The target was a cupin domain-containing protein from Bacilli. Its binding site combined β-strands with neighbouring loops, and mixed charged side chains with a few hydrophobic ones.

Target sequence: MKKISTANHLGEKNKHVEKVLSLANADVVNIQLKAGEEIPEHDSKRDVVIVIRQGEVKFTVEGNEVHLREGDFLQLNPVEKHSLTAISEIDIVVFQIVAGE

The starting binder was an antibody Fv: VH: EVQLQQSGAELVRPGALVKLSCKASGFSITSRQIHWVKQRPEQGLELIGWISLQADEIIYDPKFQDKASITADTSSNTAYLQLSSLTSEDTAVYYCARMGNGAYGYWGQGTTLTVSS VL: DIKMTQSPSSMSASLGESVTITCKASRDVEIFVSWYQQKPWKSPKTLIYYMDDLDDGVPSRFSGSGSGQDYSLTISSLESDDTATYYCLQSITKLPTFGSGTKLELK

All structures and binding effects described here were computed, and none was measured experimentally. Binder residues are marked HC (heavy chain) or LC (light chain) and numbered sequentially along each chain; unmarked residues belong to the target. Each step altered the best design so far, called the parent sequence.

## Step 1: LC Glu30Leu

In CDR-L1, LC Glu30 formed a salt bridge with Lys13, lay against His16 and Val17, and hydrogen-bonded to the Val17 backbone. Leucine was predicted to boost binding greatly, and the variant became the parent sequence. The new side chain rested on Lys15 and Val17, suggesting that this strand suited a nonpolar partner. Among other shifts, LC Met51 reached Lys19, LC Asp53 paired with Arg46, and LC Phe32 left Val17.

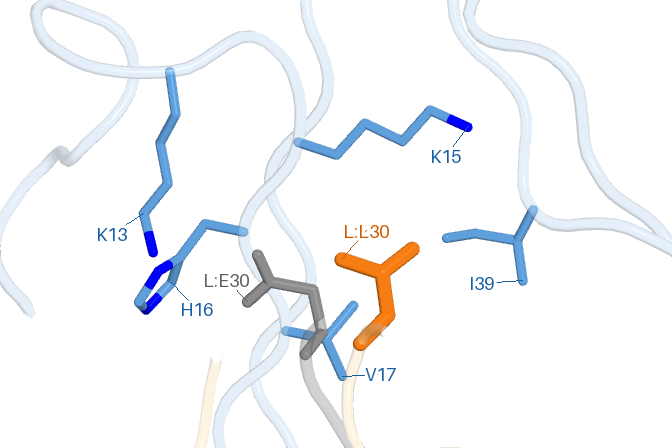
LC Glu30Leu, with the old side chain in gray, the new one in orange, and target residues including Lys13, Lys15 and Val17 in blue. Throughout, dashed lines are the polar contacts of just the one model drawn; a bond that most other predictions lack is treated as absent in the text.

## Step 2: HC Asn101Gln and LC Tyr50Arg

HC Asn101, in CDR-H3, contacted the loop from Asp43 to Lys45, while LC Tyr50, in CDR-L2, hydrogen-bonded to the Asp43 backbone and, through its own backbone, to Lys19. Predicted affinity was far lower with both replaced, and the pair was discarded. The complex could not be modelled reliably, and neither change could be blamed individually.

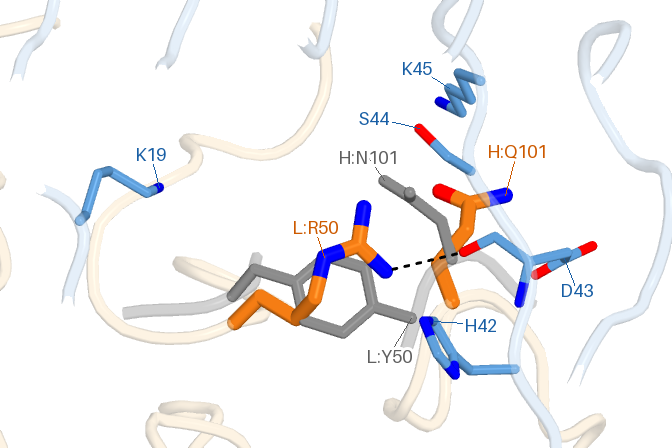
HC Asn101Gln and LC Tyr50Arg with target Lys19, Asp43 and Lys45.

## Step 3: LC Ile31Glu and LC Asp55Glu

LC Ile31 sat against Val17 and Lys19, whereas LC Asp55 only grazed Lys45. The double glutamate variant was a much poorer predicted binder and was dropped. No dependable binding geometry emerged. Placing a charge against Val17 may have been costly, although that change was not tested alone.

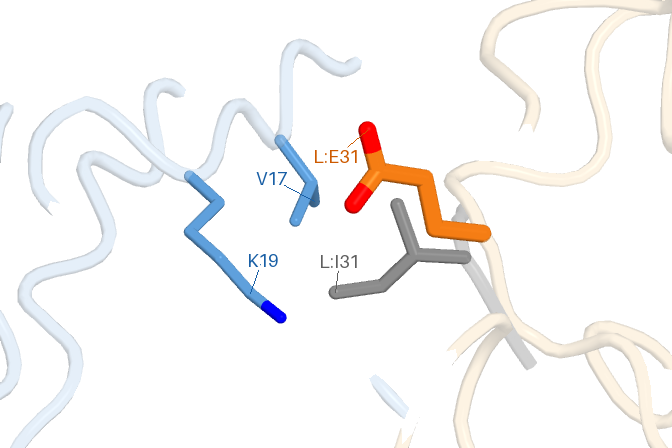
LC Ile31Glu beside target Val17 and Lys19.

## Step 4: HC Ser31Asp

HC Ser31, in CDR-H1, hydrogen-bonded to Lys81 through its backbone. With aspartate, predicted binding was essentially unchanged, and the parent sequence stood. The same bond persisted, as might be expected of a main-chain interaction.

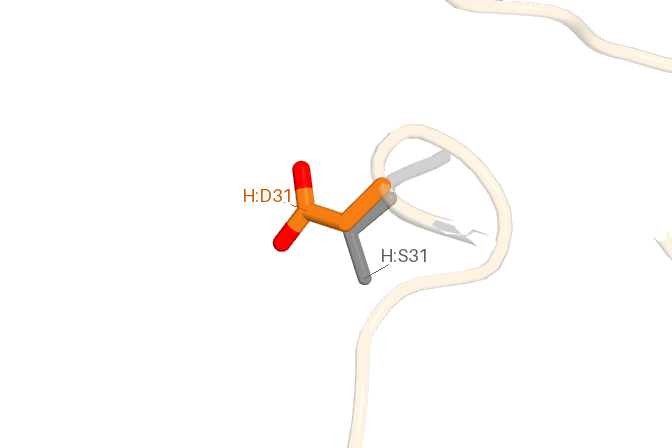
HC Ser31Asp, with no target residue near enough to be drawn.

## Step 5: LC Phe32Val

The ring of LC Phe32, in CDR-L1, lay against Ile39 and His42. Valine was predicted to be strongly deleterious and was not kept. The binder could no longer be placed with confidence, perhaps because a short, branched side chain could not cover the same surface.

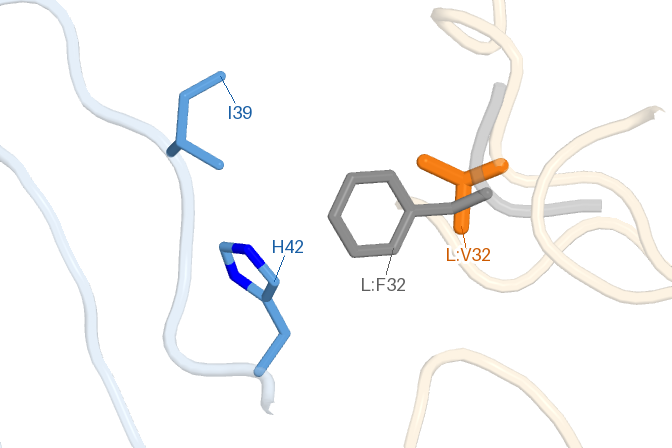
LC Phe32Val with target Ile39 and His42.

## Step 6: LC Asp53Trp

LC Asp53, in CDR-L2, formed salt bridges with Lys19 and Arg46, though it lay near the similarly charged Asp27. Tryptophan was predicted to diminish binding, so aspartate stayed. The indole leaned on Arg46, which apparently did not compensate for the lost charge pairing.

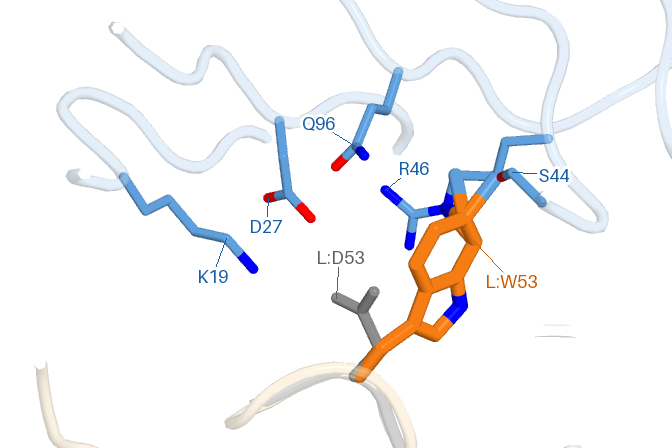
LC Asp53Trp among target residues including Lys19, Asp27 and Arg46.

## Step 7: HC Arg32Tyr and LC Asp52Glu

HC Arg32 made a salt bridge with Asp43, and LC Asp52 made one with Lys19, close to Asp27. Predicted binding was sharply reduced, and both changes were rejected. The tyrosine touched Val79 instead of Asp43. The glutamate kept its bridge, but LC Ile31, LC Tyr50 and LC Met51 lost their contacts with Lys19. Either the missing ion pair or the disturbance around Lys19 could have been responsible.

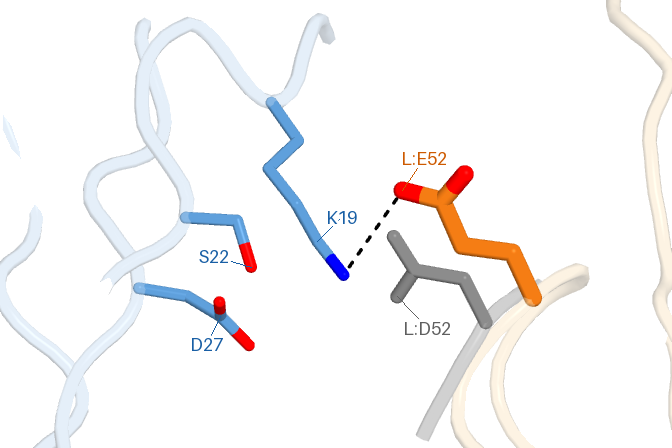
LC Asp52Glu with target Lys19, Ser22 and Asp27.

## Step 8: LC Met51Trp

LC Met51 was among the CDR-L2 residues surrounding Lys19. Tryptophan gave a far lower predicted affinity and was set aside. It still touched Lys19, but LC Ile31 and LC Asp52 no longer nestled against that lysine, and its hydrogen bond with LC Tyr50 disappeared. The bulky ring probably crowded its neighbours.

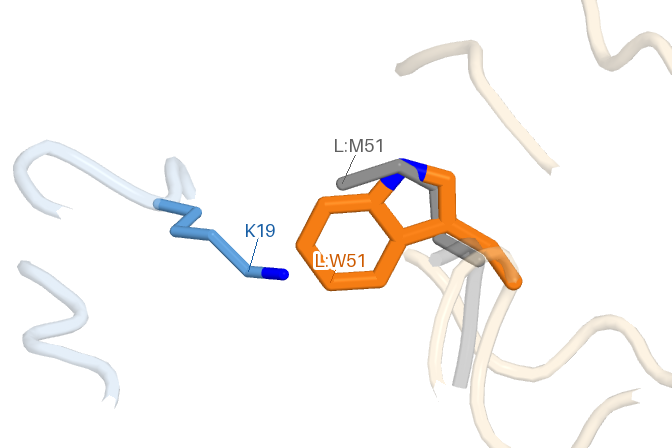
LC Met51Trp next to target Lys19.

## Step 9: LC Leu54Asp

LC Leu54, also in CDR-L2, had no consistent contact with the target. Aspartate was predicted to diminish binding severely, and leucine was retained. The modelled placement was uncertain, and direct contacts did not explain the loss. Leucine may have supported the shape of the loop.

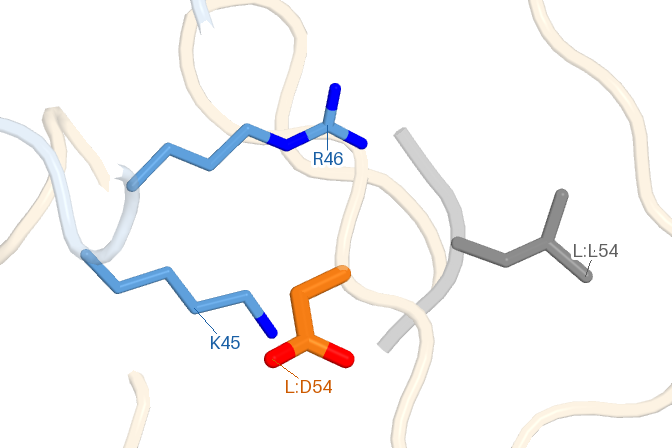
LC Leu54Asp, overlaid on the pose of the parent sequence, with target Lys45 and Arg46.

## Step 10: LC Phe32Gly

This change removed the side chain that met Ile39 and His42. The result was a far poorer predicted binder, which was not carried forward. Glycine made no lasting contact and the binder shifted, losing the packing of LC Met51 and LC Asp52 against Lys19 and the bridge from LC Asp53 to Arg46. The ring therefore seemed to help position the wider interface.

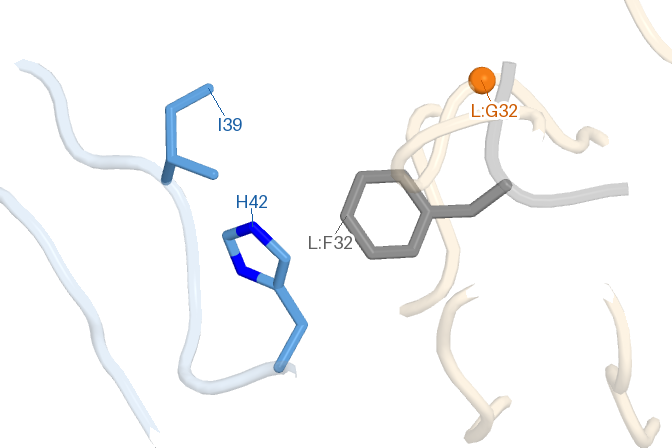
LC Phe32Gly with target Ile39 and His42.

## Step 11: LC Leu30Tyr

LC Leu30 rested on Lys15 and Val17. Predicted binding was greatly reduced by tyrosine, so leucine remained. The ring touched Lys15, His16 and Val17, a hydrogen bond formed to the Lys15 backbone, and LC Tyr49 reached Lys45. These added contacts did not account for the outcome, though a rigid aromatic group may have fitted less comfortably.

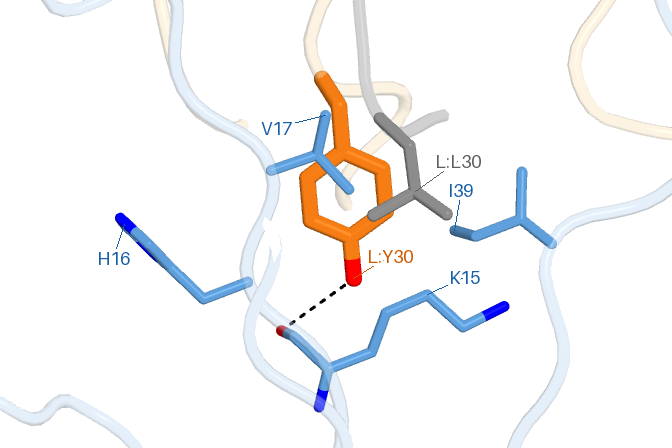
LC Leu30Tyr with target Lys15, His16, Val17 and Ile39.

## Step 12: LC Phe32Tyr

Here a hydroxyl was added to the ring lying against Ile39 and His42. It was predicted to be highly deleterious, and the parent sequence was kept. Tyrosine held on to Ile39 but lost His42. Together with valine and glycine, this suggested a need for both the size and the nonpolar tip of phenylalanine.

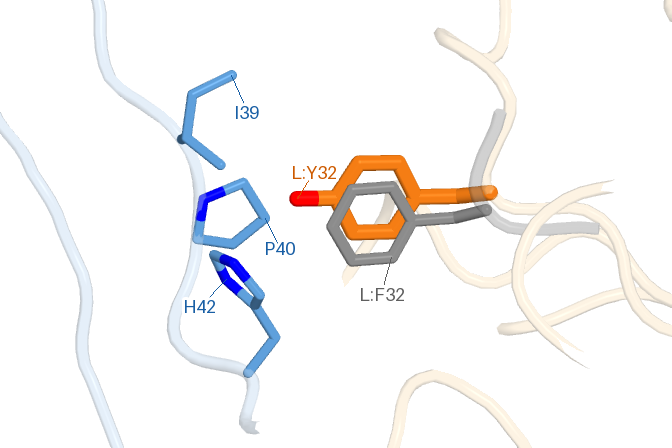
LC Phe32Tyr with target Ile39, Pro40 and His42.

## Step 13: LC Leu30Ala and LC Tyr50Ala

LC Leu30 contacted Lys15 and Val17, and LC Tyr50 linked Lys19 to the Asp43 backbone. With alanine at both positions, predicted affinity was much lower, and neither change was adopted. LC Ala30 reached only Val17, and LC Ala50 kept only the backbone bond to Lys19. Despite some new contacts elsewhere, HC Asn101 also disengaged from Lys45. Either truncation could have loosened the interface.

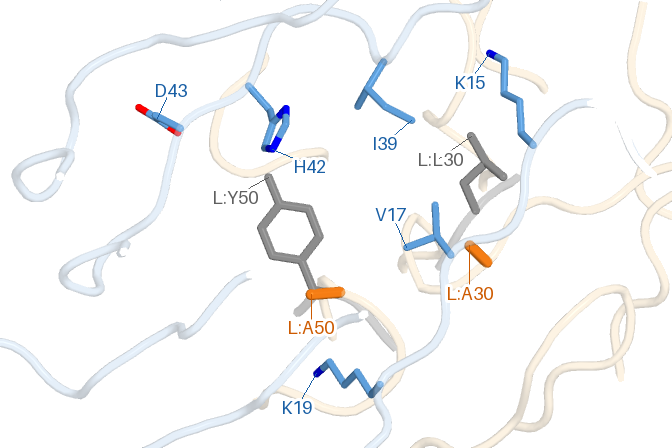
LC Leu30Ala and LC Tyr50Ala with target Lys15, Val17, Lys19 and Asp43.

## Step 14: HC Ser52Asp and HC Asn101Gln

HC Ser52, in CDR-H2, made no regular target contact, while HC Asn101 lay along Ser44 and Lys45 and hydrogen-bonded to Asp43 and the Lys45 backbone. Predicted binding was improved, and both changes entered the parent sequence.

Glutamine kept the main-chain bond to Asp43 and added a side-chain hydrogen bond and packing there, while giving up the bond to Lys45. HC Asp52 sat near the like charge of Glu41, and LC Asp53 lost its bridge to Arg46. The longer reach of glutamine was a plausible source of the gain, but was not isolated. Its acceptance here cast suspicion on LC Tyr50Arg in step 2.

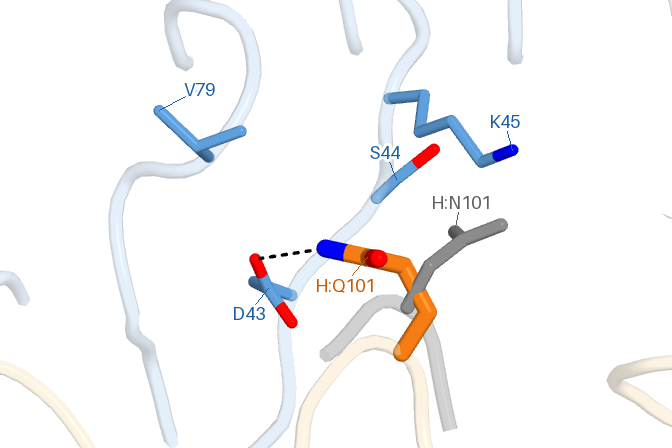
HC Asn101Gln with target Asp43, Ser44, Lys45 and Val79.

## Step 15: HC Ser31Asp and HC Gly102Ala

HC Ser31 bonded to Lys81 through its backbone, and HC Gly102, in CDR-H3, had no stable target partner. The pair was predicted to be beneficial and gave the next parent sequence. The contacts stayed the same and offered no explanation. Because HC Ser31Asp alone had been neutral, alanine may have helped by stiffening CDR-H3, although that earlier test used a different parent sequence.

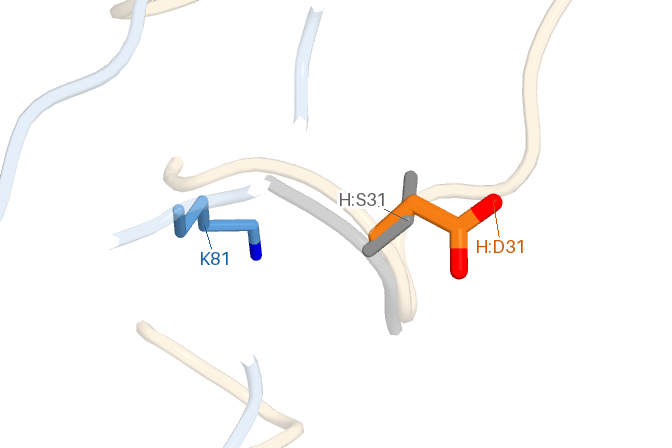
HC Ser31Asp beside target Lys81.

## Step 16: HC Met99Glu and LC Leu30Gly

HC Met99, in CDR-H3, did not engage the target steadily, whereas LC Leu30 covered Lys15 and Val17. Together the changes were predicted to diminish binding greatly and were discarded. Glutamate only brushed Glu41 and His42, and glycine scarcely reached Val17. Some contacts appeared elsewhere, but LC Ile92 parted from Pro40. Lost nonpolar packing and an added charge near Glu41 were both possible causes.

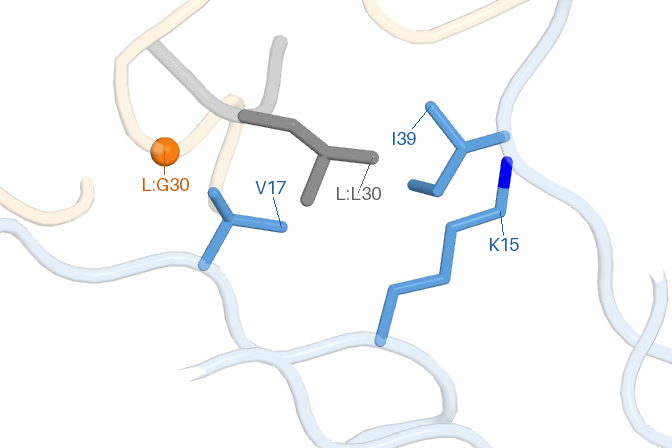
LC Leu30Gly with target Lys15, Val17 and Ile39.

## Step 17: LC Asp53Ala

LC Asp53 still paired with Lys19, close to Asp27. The alanine variant was a poorer predicted binder and was not retained. It made only marginal contact with Lys19. As with tryptophan, losing the salt bridge seemed to outweigh any relief of repulsion from Asp27.

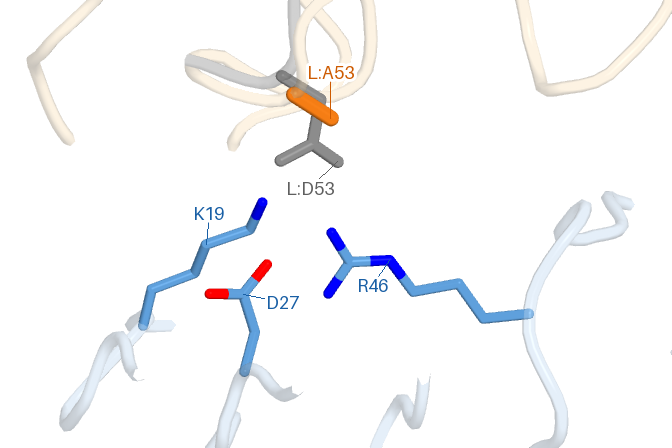
LC Asp53Ala with target Lys19, Asp27 and Arg46.

## Step 18: LC Ser91Thr

LC Ser91, in CDR-L3, had no persistent target contact. Threonine was predicted to be about neutral, and the parent sequence stayed as it was. The new residue was equally uninvolved, so its extra methyl group probably mattered little.

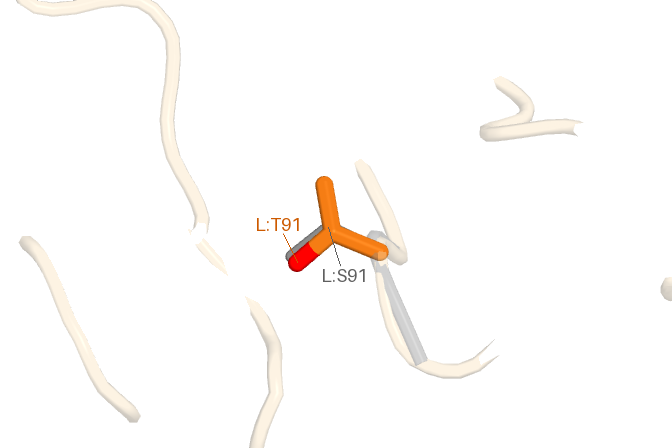
LC Ser91Thr, with no target residue within drawing distance.

## The resulting design and the target's preferences

The best design arose in step 15 and was a far better predicted binder than the start, with a confidently modelled interface. It carried LC Glu30Leu, HC Ser31Asp, HC Ser52Asp, HC Asn101Gln and HC Gly102Ala.

Final sequence: VH: EVQLQQSGAELVRPGALVKLSCKASGFSITDRQIHWVKQRPEQGLELIGWIDLQADEIIYDPKFQDKASITADTSSNTAYLQLSSLTSEDTAVYYCARMGQAAYGYWGQGTTLTVSS VL: DIKMTQSPSSMSASLGESVTITCKASRDVLIFVSWYQQKPWKSPKTLIYYMDDLDDGVPSRFSGSGSGQDYSLTISSLESDDTATYYCLQSITKLPTFGSGTKLELK

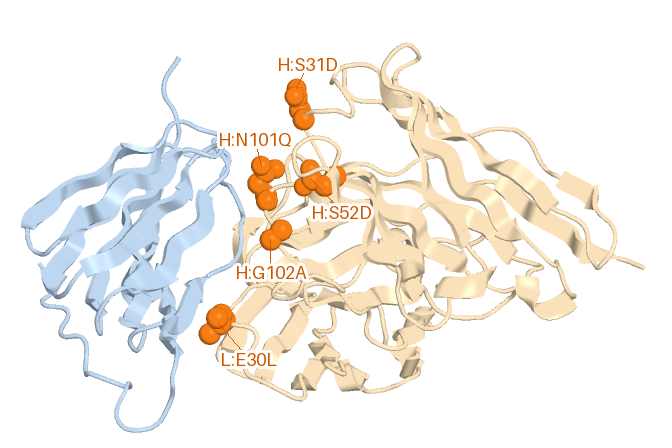
The final complex, with the target in pale blue, the binder in pale orange, and side chains differing from the start as orange spheres.

The predictions favored a nonpolar CDR-L1 against the target's strands: leucine at LC 30 on Lys15 and Val17, isoleucine at LC 31 on Val17 and Lys19, and phenylalanine at LC 32 on Ile39 and His42. Around Lys19 they favored a closely fitted, acidic CDR-L2, comprising LC Tyr50, a flexible LC Met51, LC Asp52 and LC Asp53. At Asp43, the preferred design offered a positive charge from HC Arg32 and hydrogen bonds from HC Gln101. The evidence for these last two positions, and for LC 31, 50 and 52, came only from paired changes.

The predictions disfavored tyrosine or glutamate at LC 30, shrinking or hydroxylating LC Phe32, adding bulk at LC 51, removing the charge at LC 53, and placing aspartate at LC 54. Overall, they rewarded side chains that matched the local shape and charge while leaving neighbouring interactions in place, and extra contacts alone did not ensure higher predicted affinity.